The target was transcription elongation factor Spt4 from Thermococcaceae: MAKERACRHCHYITTEDRCPVCGSRDLSDDWFDLVIVLDVESRIAKKLRESIPEAAKVPGKYAIRVR

The starting antibody Fv, with heavy (HC) and light (LC) chains each numbered sequentially, was: VH: QVQLVQSGAEVKKPGASVKVSCKGSGYTFTDYWMHWVRQAPGQRLEWIGEIHPKYGIARYNQKFKGRVTLTVDISASTAYMELSSLRSEDTAVYYCARENKNSSGLEIWGQGTLVTVSS VL: DVVMTQSPLSLPVTPGEPASISCRSSQSLLDKYGDLDLNWYLQKPGQSPQLLIYGASNRASGVPDRFSGSGSGTDFTLKISRVEAEDVGVYYCMQGLYKPVTFGQGTKVEIK

Here is the predicted structure of the unmutated complex.
């Protein structure tokens, strides 16, 4: 069973070894606070980008915190 | 069983465009970065760019700035490379290649597509 | 761009003898996890490149154990312990840590 990890750069959650959004291999299994983004222009997507500028540029699952 | 099959050779005039296709089979197309690499006669391999099929997000070698577009058709498990404003120095064999699971190594290569640009 | 420099560019060999190819990068290829992002390919005459070594030292699937890779930081070596006739072609090193991805000039291995 593939473990979900969050990209330390854009916080996208993936089971891949390389982030499909930003291409980073810097992935962590130590993440918290799942946010599901359906619309990249939603208030939650914009709020997420206030602290994580590279986040929520595509729909998907994002972690608010990644260690 | 994992295979990348490219479209056939093309002959183009300077200023035209070419679109090369690369169909993947035997694996989950949306799980791997796909790269495009070319080789002019007698020259080293040259990286053109990469695309991840899931969202169609591509990254390009700045050398090709504005002239190359990478796209995918997920339903057809096919990647495309379009190169515009062709010049004679674009004469090359163009390859698609899939990253392996664990590294930047390009594990699976298409057979190559010769694009010849001549007057 | 990271420059990849191979030596020698031409390597005539006698079958059964060892061969060694060097690749030097203009920047360290060591990532933050301690892994080396250096890959080796063989392009046989008239064929697509095929992956031999990834991560500087790991043989790709189906690659004979006479091929081995080593290196650190900026200096990398591909060794063939006993060259066979099927090993002729052009060998390329490649780095994928920095974009754009870059390749060495190639080393043409041929039977003398």
């Amino acid at each position: 069973m593939a473990k979900e990890r969050a990209c330390r750069h854009c916080h996208y959650i993936t089971t891949e070894d390389r982030c499909p959004v930003c291409g980073s291999r810097d992935l962590s299994d130590d993440w918290f606070d799942l946010v599901i983004v359906l619309d990249v222009e939603s208030r939650i997507a914009k709020k997420l980008r206030e602290s994580i500028p590279e986040a929520a540029k595509v729909p998907g699952k994002y972690a608010i915190r990644v260690r | 069983q994992v295979q990348l099959v490219q479209s056939g050779a093309e002959v183009k005039k300077p200023g035209a465009s070419v679109k090369v296709s690369c169909k993947g089979s035997g694996y989950t197309f949306t799980d791997y970065w796909m790269h495009w690499v070319r080789q002019a006669p007698g020259q080293r391999l040259e990286w053109i760019g990469e695309i991840h099929p899931k969202y169609g997000i591509a990254r390009y070698n700045q050398k090709f700035k504005g002239r190359v577009t990478l796209t995918v058709d997920i339903s057809a498990s096919t990647a495309y490379m379009e190169l515009s404003s062709l010049r004679s120095e674009d004469t090359a064999v163009y390859y698609c290649a899939r990253e392996n699971k664990n590294s930047s190594g390009l594990e699976i290569w298409g057979q190559g597509t010769l694009v010849t640009v001549s007057s | 761009d990271v420059v990849m420099t191979q030596s020698p560019l031409s390597l005539p060999v006698t079958p059964g003898e060892p061969a060694s190819i060097s690749c030097r990068s203009s920047q360290s290829l060591l990532d933050k996890y301690g892994d080396l992002d250096l890959n080796w390919y063989l392009q046989k005459p008239g064929q697509s490149p095929q992956l031999l070594i990834y991560g500087a030292s790991n043989r790709a699937s189906g690659v004979p154990d006479r091929f081995s890779g080593s290196g650190s930081g900026t200096d990398f070596t591909l060794k063939i312990s006993r060259v066979e006739a099927e090993d002729v072609g052009v060998y390329y090193c490649m780095q994928g840590l920095y974009k754009p991805v870059t390749f060495g000039q190639g080393t043409k291995v041929e039977i003398k």

None of these binders was made or assayed; all structures and binding effects are predictions.

## Design 1

The first swaps were HC Y32W/E50A. HC Tyr32, in CDR-H1, had no lasting contact with the target, whereas HC Glu50, in CDR-H2, formed a salt bridge with target Arg18. Predicted affinity fell sharply, and the starting design remained the incumbent. No reliable complex was modelled. Loss of the carboxylate facing the arginine was the likelier cause, although the bulkier tryptophan may have contributed.

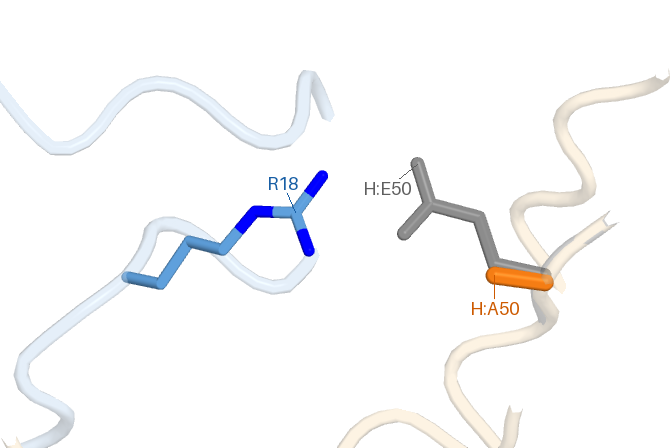
HC E50A, overlaid on the incumbent's pose beside target Arg18, with the old side chain gray, the new one orange and the target blue. These views use one predicted model apiece and draw its polar contacts as dashes; the text follows the consensus of the predictions, so the two can differ.

## Design 2

HC E50Y/K101N replaced the same glutamate with an aromatic residue and altered HC Lys101 in CDR-H3, which grazed target Asp17. The pair scored far below the incumbent. Its binding mode was uncertain, but tyrosine, like alanine, offers no negative charge to target Arg18, suggesting a shared cause.

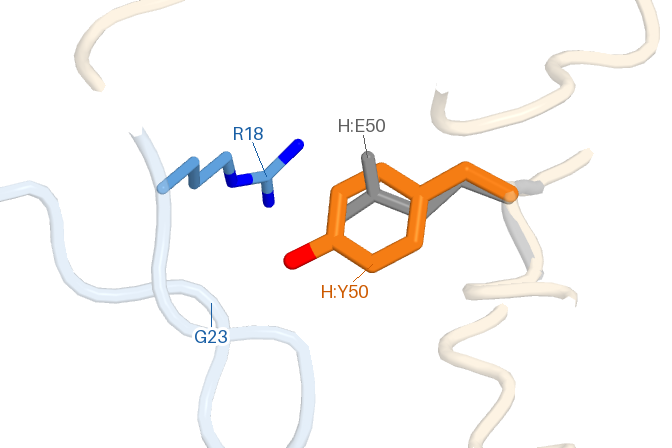
HC E50Y, overlaid on the incumbent's pose, with target Arg18 and Gly23.

## Design 3

HC D31S was combined with LC Y33D. HC Asp31, in CDR-H1, lay near the like charge of target Glu16, while LC Tyr33, in CDR-L1, rested against target Asp26 and hydrogen-bonded to it. Predicted affinity hardly moved, so neither swap was kept. The serine only brushed target Glu16, and the new aspartate found no steady partner. Relief of repulsion may have offset the lost contact, or both changes may have mattered little.

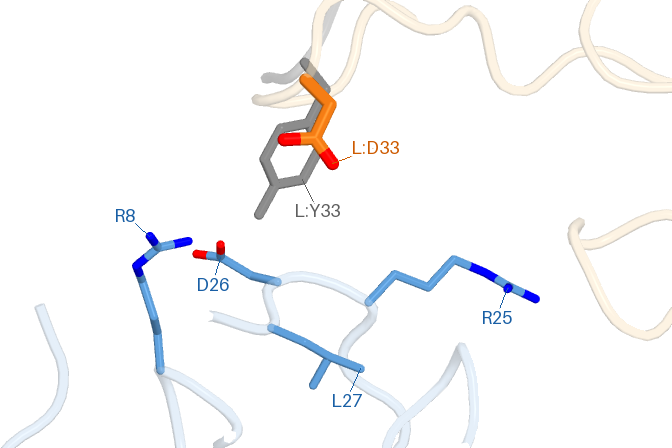
LC Y33D with target Arg8, Arg25, Asp26 and Leu27.

## Design 4

Next came HC H52D/R59N with LC K32L. In CDR-H2, HC His52 hydrogen-bonded to target Glu16 and lay against Pro20, while HC Arg59 bonded to the backbone of target Cys22, near Arg18. LC Lys32 formed a salt bridge with target Asp26. The calculation strongly disfavored this design and gave it no dependable placement. An aspartate facing target Glu16 would plausibly be repelled, and leucine cannot form a salt bridge, but the effects could not be separated.

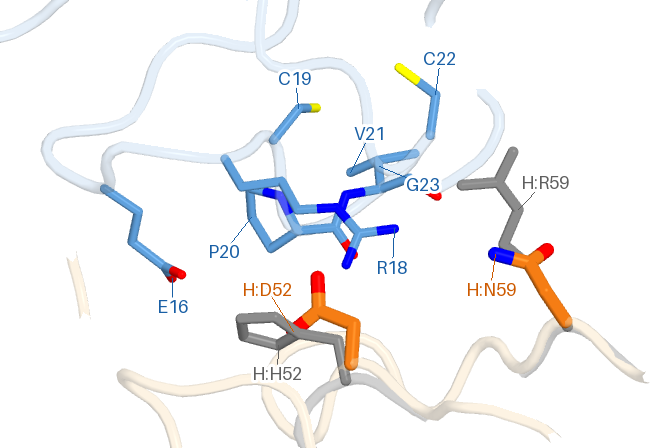
HC H52D/R59N, overlaid on the incumbent's pose, with target Glu16 and Arg18 through Gly23.

## Design 5

HC H52L/R59S with LC Y33E altered the hydrogen-bond partners of target Glu16, Cys22 and Asp26, respectively. A large decrease in predicted affinity followed, with no trustworthy structure. Leucine lacks histidine's polar nitrogens, and the glutamate would bring negative charge toward target Asp26; either could have been costly.

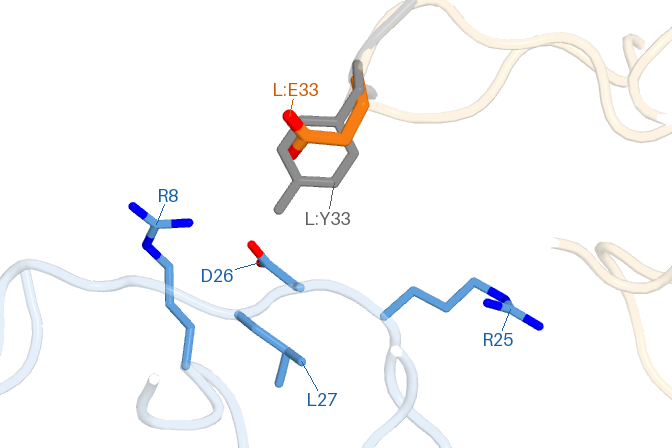
LC Y33E, overlaid on the incumbent's pose, with target Arg8, Arg25, Asp26 and Leu27.

## Design 6

In HC H35P/R59S, one swap replaced a histidine at the edge of target Arg18, and the other removed the arginine bonded to the target's Cys22 backbone. The design scored level with the incumbent, which stayed. Neither new residue held a contact, but HC Trp33 gained a hydrogen bond to the backbone of target Cys19. HC Arg59 thus seemed dispensable, shifting suspicion in Design 5 toward the other swaps.

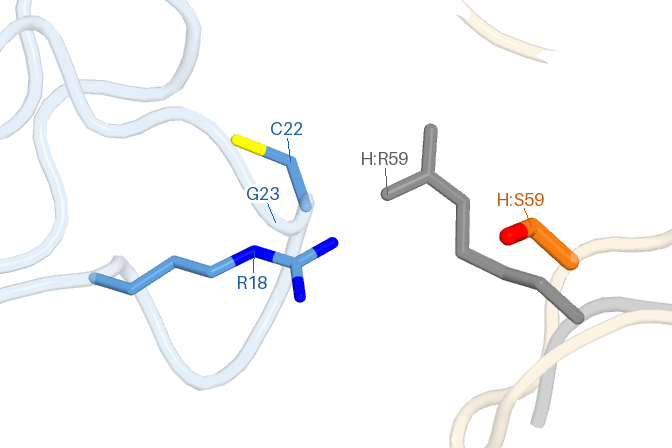
HC R59S with target Arg18, Cys22 and Gly23.

## Design 7

HC Y55F was paired with LC K32R. HC Tyr55, in CDR-H2, lay against target Tyr12, Val21 and Val58 and hydrogen-bonded to Tyr12 and the Pro59 backbone; LC Lys32 paired with target Asp26. The calculation had no real preference, and the incumbent stood. Phenylalanine preserved the packing without the hydrogen bonds, and arginine preserved the salt bridge, so the hydroxyl appeared to add little.

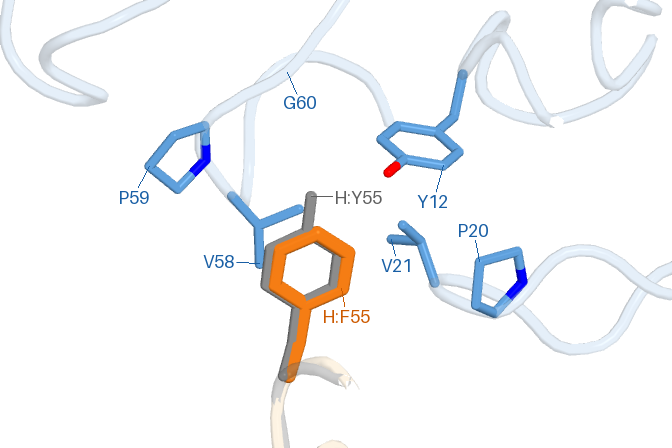
HC Y55F among target Tyr12, Pro20, Val21, Val58, Pro59 and Gly60.

## Design 8

The swaps were HC W33F/N100K/K101R. HC Trp33, in CDR-H1, covered target Arg18, Pro20 and Gly23; HC Asn100 had no steady partner, and HC Lys101 skimmed target Asp17. Predicted affinity was essentially unchanged, and nothing was carried forward. Phenylalanine still reached target Arg18 and Pro20. HC Arg59 gained contacts with target Val21 and Cys22, perhaps balancing hydrogen bonds lost by HC His52 and Tyr55.

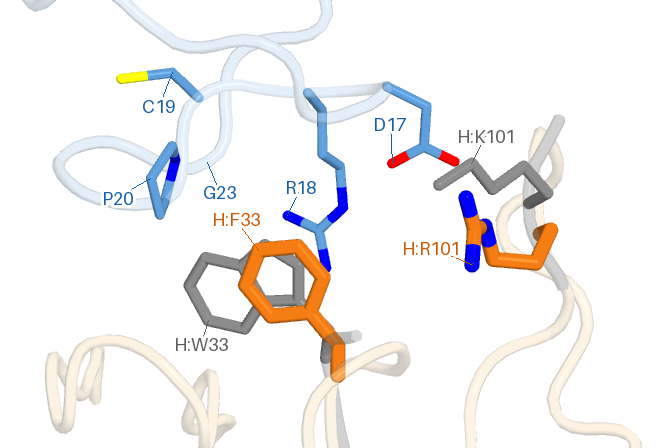
HC W33F/K101R with target Asp17 through Pro20 and Gly23.

## Design 9

HC W33F/I57V with LC Y33D shrank the tryptophan over target Arg18 and Pro20, shortened the CDR-H2 isoleucine resting on target Val21, and replaced the tyrosine at target Asp26. This design was inferior by the score, and its placement was unresolved. HC W33F and LC Y33D had each appeared in a neutral design, so trimming several contacts at once may have been the problem.

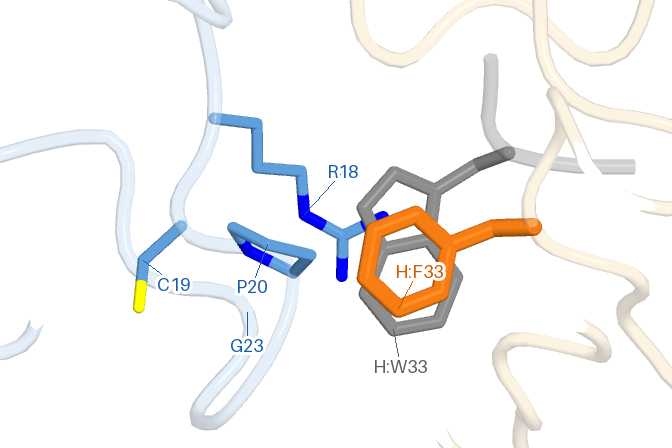
HC W33F with target Arg18, Cys19, Pro20 and Gly23.

## Design 10

HC W33F/Y55H/I57V repeated those heavy-chain swaps and also changed the tyrosine lying on target Tyr12, Val21 and Val58. Predicted affinity rose, and all three swaps passed into a new incumbent.

HC His55 hydrogen-bonded to target Tyr12 and packed against it and Val58. HC Phe33 covered target Arg18, Cys19 and Pro20, while HC Val57 made only light contacts. HC Arg59 gained a bond to the target's Val21 backbone and packing against Cys22, although LC Lys32 now sat near the like charge of target Arg8. Smaller side chains may have let CDR-H2 settle more snugly. The contrast with Design 9 could reflect the histidine, the retained LC Tyr33, or both.

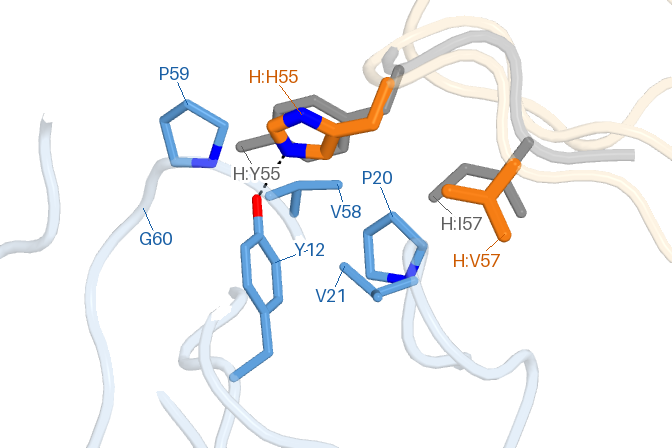
HC Y55H/I57V with target Tyr12, Pro20, Val21 and Val58 through Gly60.

## Design 11

HC E50D shortened the acid paired with target Arg18, and LC Y33K replaced a tyrosine that now only skirted target Arg8, Arg25, Asp26 and Leu27. The result scored far below the incumbent and yielded no credible complex. Aspartate may have been too short for the salt bridge, or the lysine may have been repelled by the target's arginines.

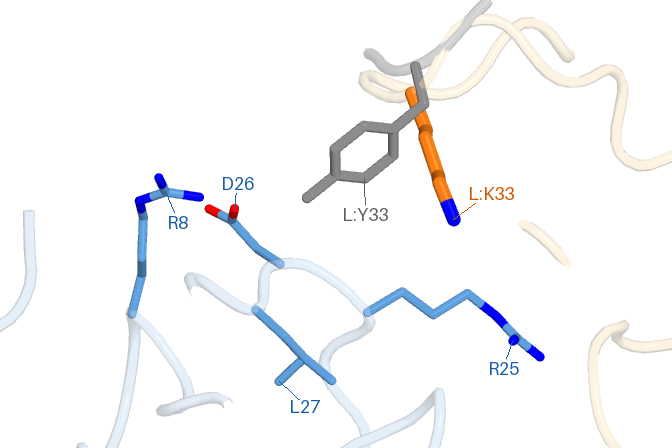
LC Y33K, overlaid on the incumbent's pose, with target Arg8, Arg25, Asp26 and Leu27.

## Design 12

HC N102G accompanied LC K32R. HC Asn102, in CDR-H3, had glancing contacts with target Asp17 and Arg25, and LC Lys32 bridged to target Asp26. The calculation favored the pair, which became the incumbent. The backbone of HC Gly102 hydrogen-bonded to target Asp17, and HC Lys101 gained a salt bridge with target Glu16. LC Arg32 merely reproduced the lysine's contacts. Glycine's backbone freedom probably helped the loop fit, though that swap was never tested alone.

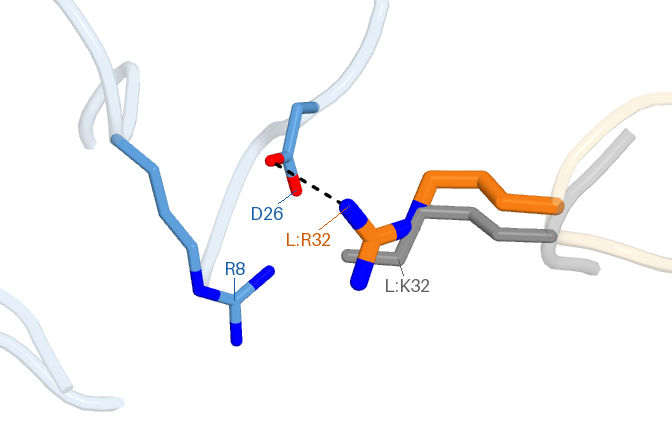
LC K32R with target Arg8 and Asp26.

## Design 13

HC E50Y/S103M/S104R changed the partner of target Arg18 and two CDR-H3 serines. HC Ser103 bonded through its backbone to target Arg25, which HC Ser104 scarcely reached. Predicted affinity decreased steeply, leaving no reliable structure. The lost salt bridge was again a likely cause, possibly compounded by added bulk and positive charge near target Arg25.

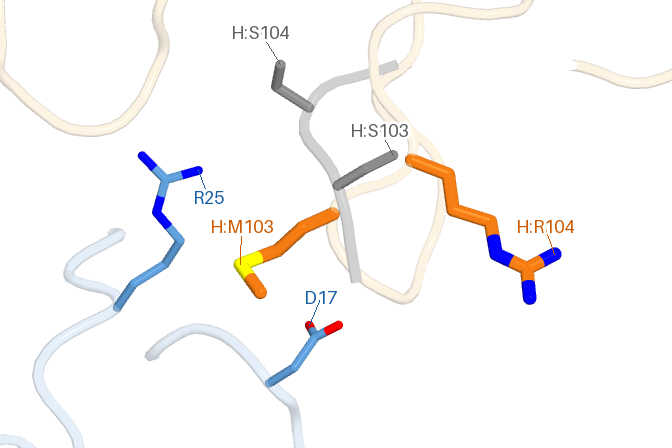
HC S103M/S104R with target Asp17 and Arg25.

## Design 14

HC D31S/H55F was joined by LC Y33D. HC Asp31 lay near target Glu16, HC His55 bonded to target Tyr12, and LC Tyr33 now bonded to the target's Arg25 backbone. The design scored below the incumbent. Phenylalanine packed against target Tyr12, Val21 and Val58 without a hydrogen bond, the serine made faint contact, and the aspartate none that lasted. Lost hydrogen bonds may have mattered here, yet similar losses were tolerated in Designs 3 and 7, so contacts alone did not explain the drop.

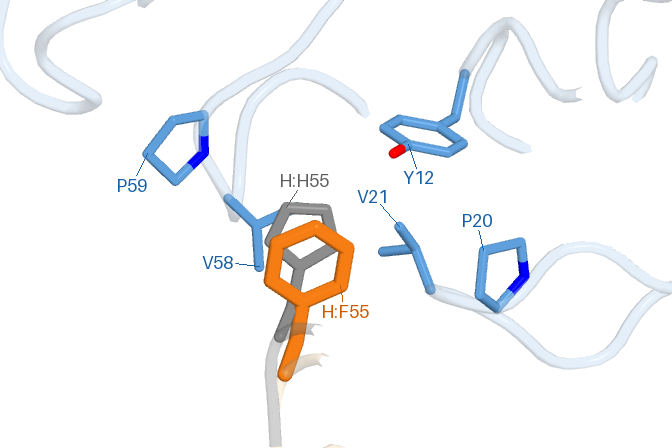
HC H55F with target Tyr12, Pro20, Val21, Val58 and Pro59.

## Design 15

HC D31S/H52Y with LC Y33D repeated two of those swaps, this time altering the histidine that engaged target Glu16 and Pro20. By the score, it was far inferior to the incumbent. HC Tyr52 still lay on target Pro20 but made no bond to Glu16, and HC His55 lost its packing against target Tyr12. Comparison with Design 14 suggested that the larger ring fitted poorly and disturbed its neighbor.

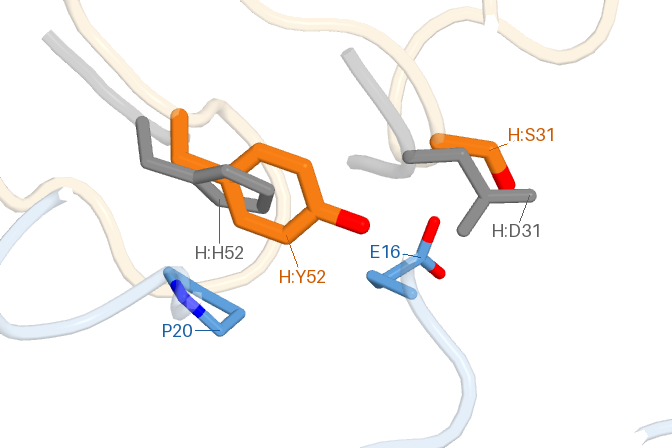
HC D31S/H52Y with target Glu16 and Pro20.

## Design 16

HC H55M and LC Y33I replaced the histidine against target Tyr12 and Val58 and the tyrosine bonded to the target's Arg25 backbone. Predicted affinity fell a long way, and no convincing complex emerged. Both swaps removed a ring and a hydrogen-bond donor, so either could have been responsible.

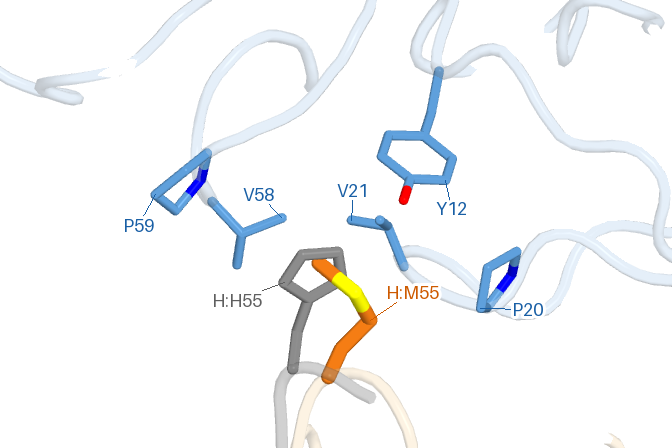
HC H55M, overlaid on the incumbent's pose, with target Tyr12, Pro20, Val21, Val58 and Pro59.

## Design 17

HC N100R changed a CDR-H3 residue with no stable target contact, while LC R32K restored the original partner of target Asp26. The design scored above the incumbent and replaced it. The lysine kept the salt bridge, and HC Arg100 had no steady partner either, so the contacts left the gain unexplained.

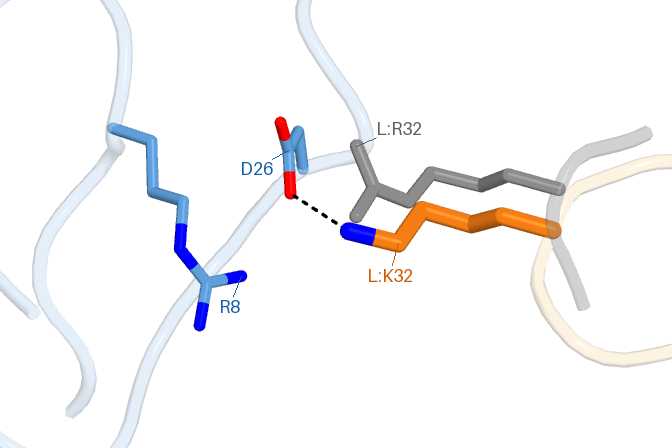
LC R32K with target Arg8 and Asp26.

## What the predictions favor

Design 17 was the best overall, scoring far above the start with a confidently modelled interface. It carried HC W33F/Y55H/I57V/N100R/N102G and the original light chain: VH: QVQLVQSGAEVKKPGASVKVSCKGSGYTFTDYFMHWVRQAPGQRLEWIGEIHPKHGVARYNQKFKGRVTLTVDISASTAYMELSSLRSEDTAVYYCARERKGSSGLEIWGQGTLVTVSS VL: DVVMTQSPLSLPVTPGEPASISCRSSQSLLDKYGDLDLNWYLQKPGQSPQLLIYGASNRASGVPDRFSGSGSGTDFTLKISRVEAEDVGVYYCMQGLYKPVTFGQGTKVEIK

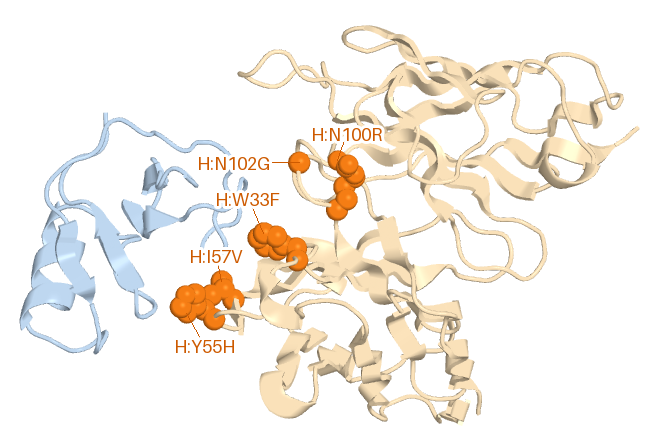
The final complex, with the target pale blue, the binder pale orange and side chains that differ from the start as orange spheres.

The predictions favor a binder that matches the charges on the target's loops. Glutamates at HC 50 and 99 met target Arg18, the latter also reaching Arg25. HC Lys101 met target Glu16, and either lysine or arginine at LC 32 served target Asp26.

Beside these pairs, the calculation favored a compact combination: HC Phe33 over target Arg18 and Pro20, HC Val57 against target Val21, and the small polar ring of HC His55 at target Tyr12. HC His52 supplied both packing on target Pro20 and a bond to Glu16. In CDR-H3, the backbones of HC Gly102 and Ser103 bonded to target Asp17 and Arg25.

The predictions argue most strongly against replacing HC Glu50 or His52, since every design that did so scored far lower, although always with other swaps present. LC Tyr33 is also best retained, as no design lacking it improved predicted affinity.